User: The target is a DUF370 domain-containing protein from Clostridiaceae.

Target sequence: MFLHLGENIVVPIKDIIGIFDVENSMYSSDTIQFLRMAEEDGFVQRITKDKPKSFIIAEVDKKSKIYLSPISSSTLTKRSETLYYEP

Starting minibinder sequence: SELEAFVEEQMKILTEPQKRALEIFMKIARKAKEGKSEEEKKEIEQLIRNPMIELLKQPENLIKIQ

Predicted structure:
């Protein structure tokens, strides 16, 4: 089972740890700088050049990854919980 | 360090998804601190603390392990 994060990027749901909104209380100045730091060290994959709406924490093949997605966290979370064991 | 002590206390009461998320934040912090001065390490730890606290307050954002 996979969650579509935008463009042609899909991630197995088993590998997803959490889905977070960029614009809620976690998008304080500290959160933004944390994401920049993580990107400089190679943890981040931007899905589009557009301003991200969510970040997704995952562990893929024992590697820690953060995806920056143009899709809102509420939309992605709802997909992950409700309607989507699509083969 | 103060961040490690905070994490150690949280690990006693966290769910598995929370532990996984916190471990990833710690890996990122550890990598960022490599080769830094003591002052720079403190700045990195202060920077990551608020995102960690917010993560722990919003467990609905965590996907349950299947």
């Amino acid at each position: 089972m996979f969650l579509h994060l935008g463009e042609n990027i899909v991630v197995p749901i088993k590998d997803i740890i959490g889905i977070f909104d960029v614009e809620n209380s976690m998008y304080s100045s500290d959160t933004i700088q944390f994401l920049r730091m993580a990107e400089e060290d190679g943890f981040v994959q931007r899905i589009t050049k557009d301003k991200p709406k969510s970040f997704i924490i995952a562990e893929v093949d024992k590697k820690s990854k953060i995806y920056l997605s143009p899709i809102s966290s509420s939309t992605l979370t709802k997909r992950s919980e409700t309607l989507y064991y699509e083969p | 360090s103060e961040l490690e002590a905070f994490v150690e206390e949280q690990m006693k009461i966290l769910t598995e998804p929370q532990k996984r998320a916190l471990e990833i934040f710690m890996k990122i912090a550890r990598k960022a601190k490599e080769g830094k001065s003591e002052e720079e390490k403190k700045e990195i730890e202060q920077l990551i603390r608020n995102p960690m606290i917010e993560l722990l307050k919003q467990p609905e954002n965590l996907i349950k392990i299947q």

Expert: All structures and effects on binding here are computed rather than measured, and they may be mistaken.

User: What does L62F do in the binder?

Expert: L62F comes out ahead of the starting design in the prediction. In the binder's C-terminal loop, leucine rests on target I17, whereas phenylalanine lies against target F20, and pairing aromatic rings may be the advantage. Elsewhere, binder K27 trades its salt bridge with target E59 for contact with F43 and a hydrogen bond to S64. L62F is carried forward.

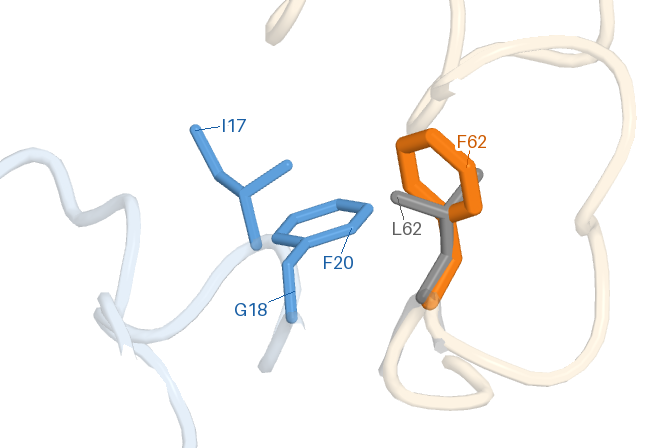
L62F near target I17, G18 and F20, with the old side chain gray, the new one orange and target residues blue. In every panel, a dashed line is a polar contact in that particular model; some don't hold up in repeat predictions, and the text doesn't count them.

User: What happens when K27V/I65H is added?

Expert: K27V/I65H is superior by the score and becomes the best design so far. Binder I65, in the loop, has no steady partner, but histidine meets target I13 and K14 and hydrogen-bonds to the backbone of I16. In helix 2, V27 still touches target F43 but cannot hydrogen-bond to S64. The new loop anchor is a plausible cause, though neither mutation is tested alone.

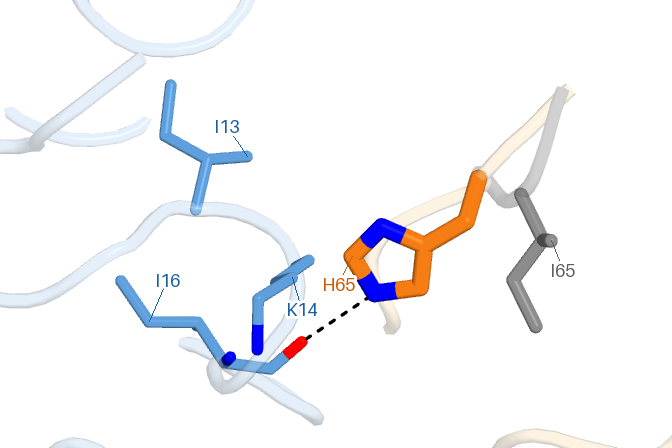
I65H with target I13, K14 and I16.

User: How about I28V, in helix 2?

Expert: I28V leaves the prediction about where it was and is not kept. Valine is a carbon shorter than isoleucine, yet sits against the same target residues, F34, A38 and F43. This hydrophobic patch seems to accept either branched side chain.

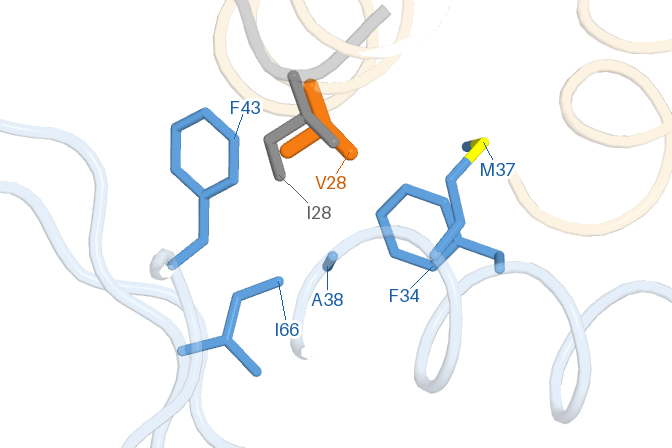
I28V with target F34, M37, A38, F43 and I66.

User: And P51V, in helix 3?

Expert: The predicted effect of P51V is positive, so it stays. Proline touches target D30, T31 and F34. Valine keeps D30 and F34, and nearby binder I48 gains target M37. Valine also supplies the backbone amide hydrogen that proline lacks, so a more regular helix may lie behind the gain.

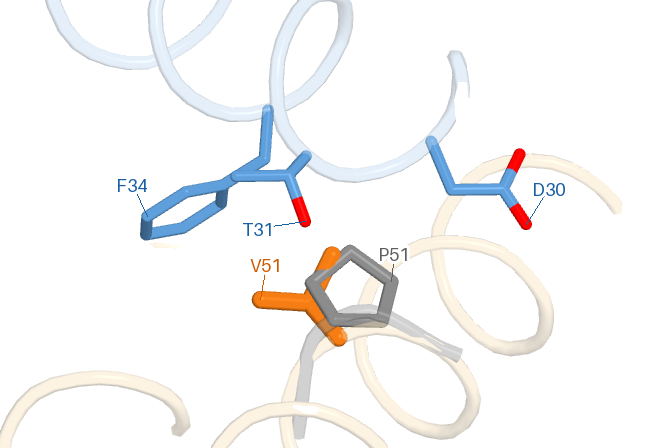
P51V beside target D30, T31 and F34.

User: What does L47V do in that helix?

Expert: L47V is level with the best design so far by the score, and is set aside. Leucine contacts target D30, Q33 and M37, and valine adds F34. Meanwhile binder A32 loses target M37 and gains a backbone hydrogen bond to D41. These shifts may offset each other.

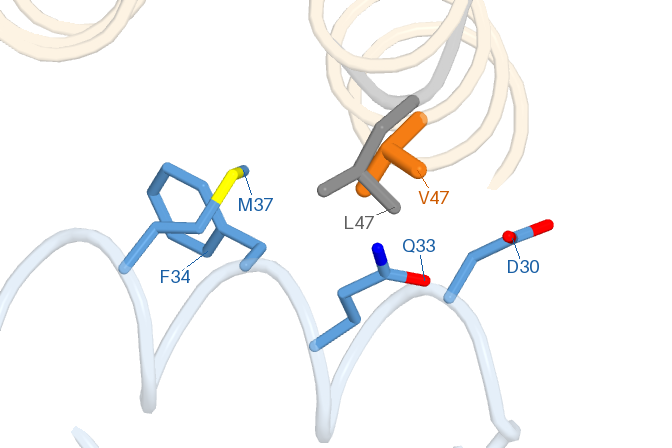
L47V with target D30, Q33, F34 and M37.

User: How does the helix 2 mutant A21S/I28V fare?

Expert: A21S/I28V is less likely to bind, by the model, and is dropped. Binder A21 only grazes target I17, and serine grazes I17 and I57, while V28 retains target F34, A38 and F43. Since I28V alone was neutral on an earlier design, suspicion falls on serine, whose hydroxyl may be poorly satisfied among nonpolar neighbors and which favors a helix less than alanine does.

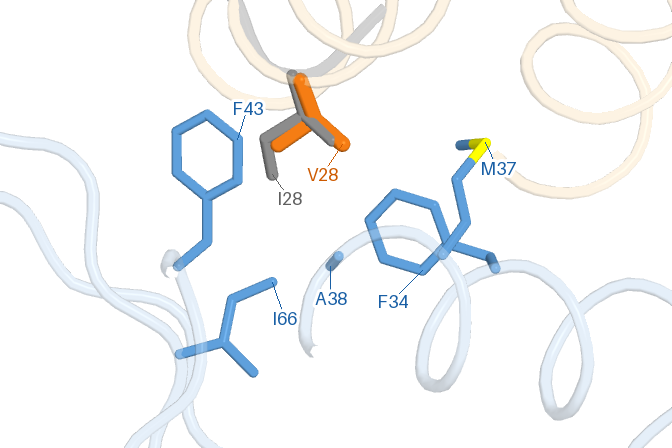
I28V, from A21S/I28V, with target F34, M37, A38, F43 and I66.

User: What about F25L/L47V?

Expert: F25L/L47V is predicted to stabilize the complex, and both mutations are carried forward. In helix 2, L25 keeps phenylalanine's contact with target F34 but gives up I57, while V47 again adds F34. Binder I28 now reaches target I66, and the backbone of binder A32 bonds to target D41. L47V alone made no difference on this same design, which points to F25L or the combination. Smaller side chains may let the helices settle more closely around target F34.

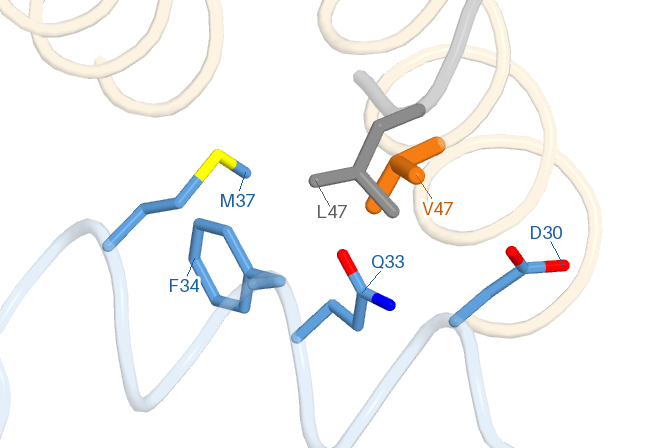
L47V, from F25L/L47V, with target D30, Q33, F34 and M37.

User: What does I28A do?

Expert: I28A comes out behind in the prediction, so isoleucine remains. It spans target F34, A38, F43 and I66, whereas alanine reaches only F43. A lone methyl group probably leaves this hydrophobic patch underfilled.

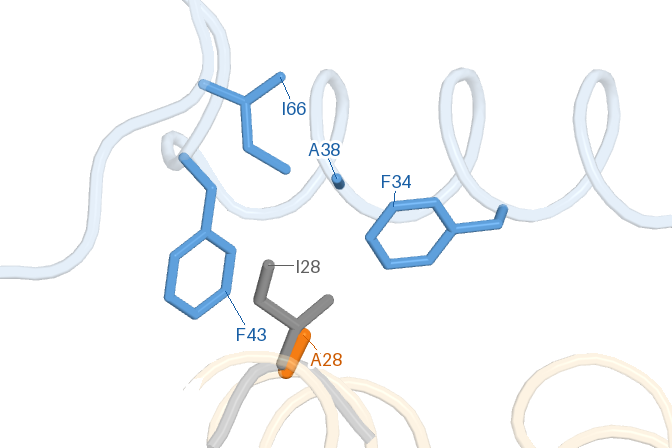
I28A with target F34, A38, F43 and I66.

User: And N50M/N61V?

Expert: N50M/N61V is inferior by the score and is not kept. In helix 3, methionine still touches target D30 but loses asparagine's hydrogen bond to it. In the loop, V61 preserves both the backbone bond with target I19 and the contact with F20. Binder L55 also parts from target F55. The missing bond to D30 is a reasonable explanation, but the two mutations are not separated.

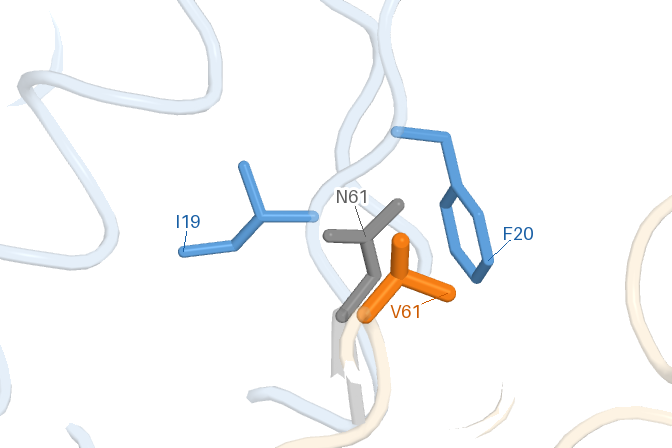
N61V beside target I19 and F20.

User: How does V27K/I28F compare with the best design so far?

Expert: For V27K/I28F the predicted effect is negative, and the pair is discarded. Lysine exchanges valine's contact with target F43 for a salt bridge to E59. F28 keeps target F34, F43 and I66, but loses A38 and touches S64, and binder L55 loses target F55. The ring may fit less well where a compact side chain sat, and the new salt bridge does not rescue the mutant.

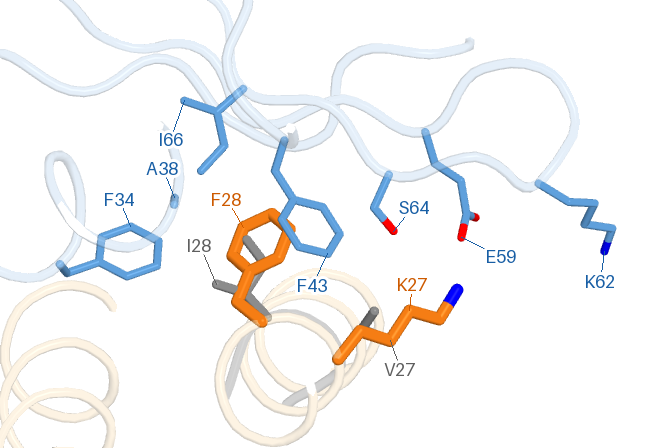
V27K/I28F with target F34, A38, F43, E59, K62, S64 and I66.

User: What comes of F6W/V27K/I28V/K64D?

Expert: F6W/V27K/I28V/K64D is more likely to bind, by the model, and becomes the best design so far. Here K27 keeps target F43 and adds a hydrogen bond to S64, while V28 holds target F34, A38 and F43 without I66. Position 6, in helix 1, has no steady target contact before or after, and K64D removes a faint loop contact with target Y84.

Binder H65 gains a bond to the backbone of target I13, although binder I24 and I63 stop leaning on target I17 and binder L55 leaves target F55. The added hydrogen bonds may help, but no single mutation can take the credit.

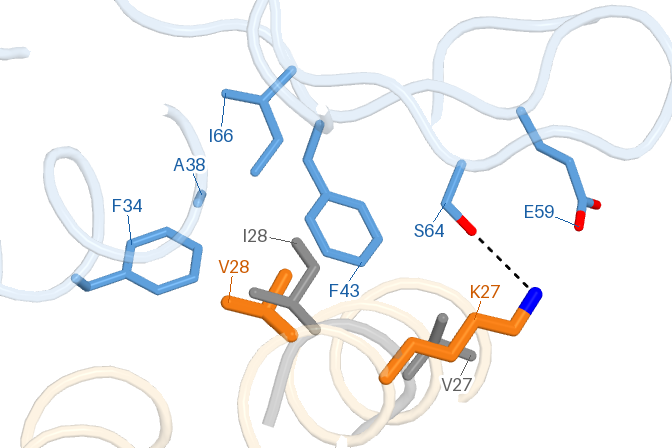
V27K and I28V with target F34, A38, F43, E59, S64 and I66.

User: What does N61G do to the loop?

Expert: N61G has an essentially neutral predicted effect and is not adopted. Glycine loses the contact with target F20 but keeps the backbone bond with I19, which needs no side chain. Binder Q58 picks up target F20 and bonds to the backbone of D21, possibly compensating, while several other contacts shift.

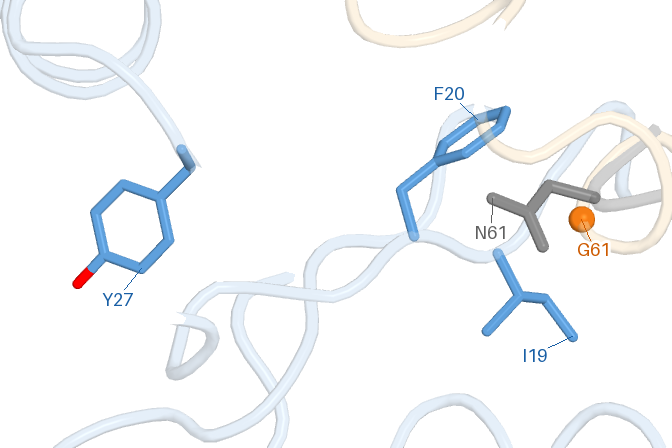
N61G with target I19, F20 and Y27.

User: And E54Y, in helix 3?

Expert: E54Y roughly ties with the best design so far in the prediction, so glutamate stays. Glutamate lies against target Y27, whereas tyrosine only brushes D21 and T31, and binder L55 regains target F55. Tolerance of such different side chains suggests that this position contributes little.

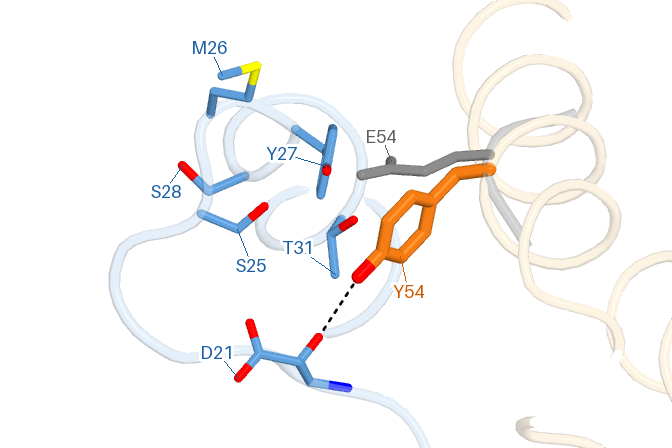
E54Y with target D21, S25, M26, Y27, S28 and T31.

User: What about V28L/K31Y/A32E/I63F?

Expert: V28L/K31Y/A32E/I63F is predicted to destabilize the complex greatly and is rejected. In helix 2, E32 keeps target M37 but loses the backbone bond to D41 and brings a negative charge close to target E40 and D41. Y31 removes a positive charge from that area and loses target F43, while L28 adds contact with D41.

In the loop, F63 keeps the backbone bond with target I17 but swaps Y84 for I13 and S80. Binder I48 also loses target F34. Charge repulsion is a likely contributor, though the bulkier residues could share the blame.

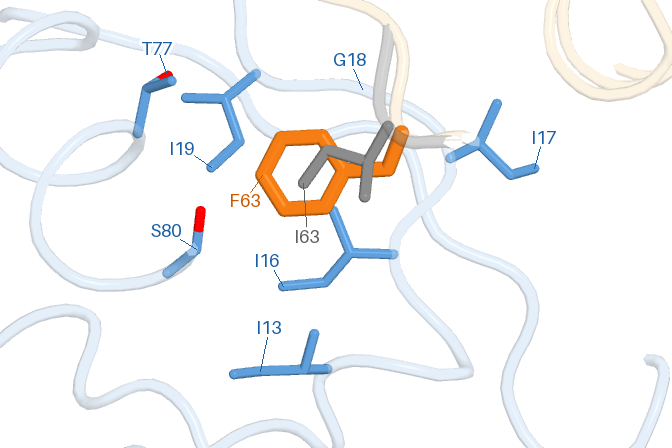
I63F with target I13, I16, I17, G18, I19, T77 and S80.

User: How does V47F/L55I do in helix 3?

Expert: V47F/L55I falls far behind in the prediction, and neither mutation is kept. F47 retains target D30, Q33 and M37 but loses F34, and binder I48 loses target M37. I55 touches target F20 just as leucine does. These modest changes do not explain so large a drop. The ring may crowd the interface, or isoleucine's branching near the backbone may fit poorly.

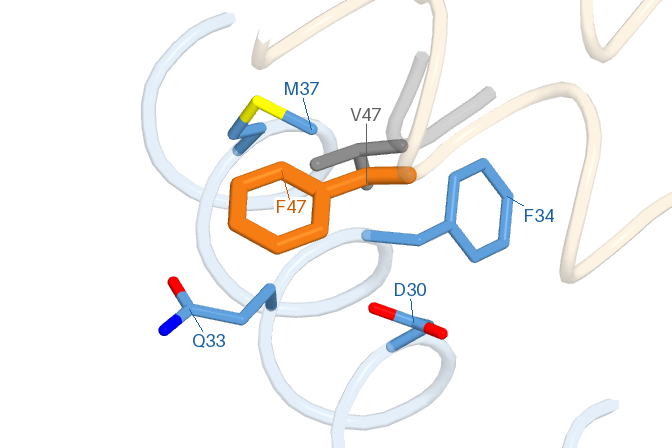
V47F with target D30, Q33, F34 and M37.

User: And R20K/I24V, in helix 2?

Expert: By the score, R20K/I24V is about equal to the best design so far, which stays as it is. Lysine keeps arginine's contact with target I17 but not its salt bridge to E59, and valine meets target I57 and S64 as isoleucine does. That salt bridge appears dispensable, at least in this pairing.

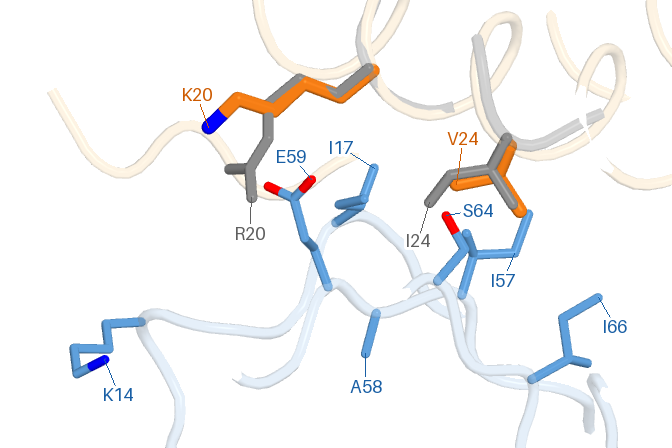
R20K/I24V with target K14, I17, I57, A58, E59, S64 and I66.

User: What happens with A21G/K27E/N50R/F62Q?

Expert: The model rates A21G/K27E/N50R/F62Q less likely to bind, so it is dropped. R50 touches target D30 without asparagine's hydrogen bond, and binder V47 loses target F34 and M37. The other positions keep their partners: G21 grazes target I17, E27 meets target F43 and S64, and Q62 rests on target F20. The lost bond, a helix loosened by glycine or the missing aromatic ring could each contribute.

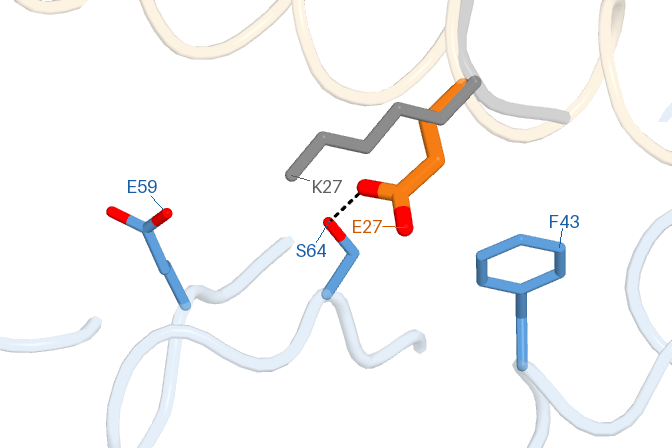
K27E with target F43, E59 and S64.

User: What does L25I do?

Expert: L25I makes no clear difference to the prediction, and leucine is retained. Isoleucine keeps target F34 and adds I57, and binder V28 gains target M37. However, binder V47 loses target F34 and M37, and binder I48 also loses M37. The packing seems to be redistributed with no net benefit.

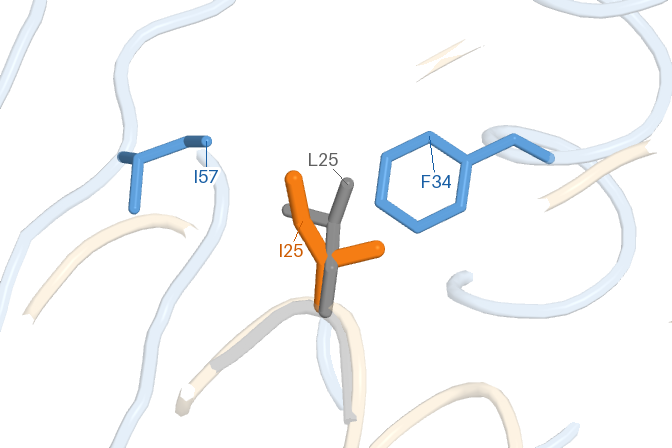
L25I with target F34 and I57.

User: Which design is best overall, and what does this target want from a binder?

Expert: The best carries F6W/F25L/I28V/L47V/P51V/L62F/K64D/I65H, with position 27 back at its original lysine. It comes out far ahead of the start in the prediction, and its interface is modelled with confidence.

Final sequence: SELEAWVEEQMKILTEPQKRALEILMKVARKAKEGKSEEEKKEIEQVIRNVMIELLKQPENFIDHQ

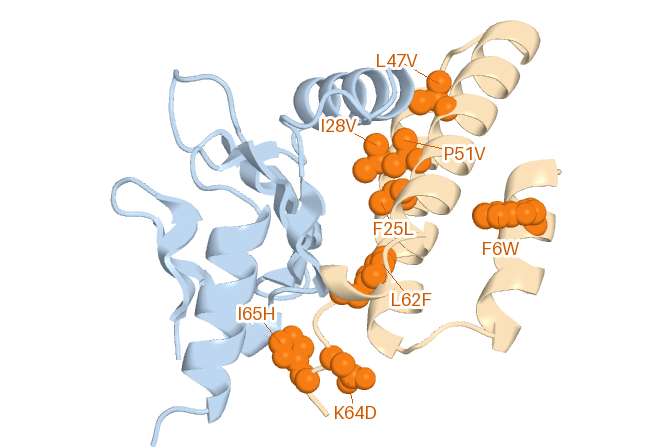
The final complex, with the target pale blue, the binder pale orange and side chains that differ from the start as orange spheres.

The predictions favor medium-sized aliphatic side chains over the target's F34, M37, A38 and F43 patch: leucine or isoleucine at binder position 25, valine or isoleucine at 28, valine or leucine at 47, and valine over proline at 51. Around this core, they favor designs in which binder N50 hydrogen-bonds to target D30, binder K31 and A32 face target D41, and binder position 21 stays alanine.

In the binder's loop, the favored designs pair the backbone of positions 61 and 63 with target I19 and I17, put phenylalanine at 62 against target F20, and have histidine at 65 bonding to the target backbone. Binder positions 20, 24 and 54 tolerate the changes tried, and 61 accepts glycine.

The predictions argue against shrinking binder position 28 to alanine. With less certainty, because these mutations came in groups, they also disfavor aromatic rings at 28 or 47, long replacements for N50, and an acidic residue at 32 beside target E40 and D41.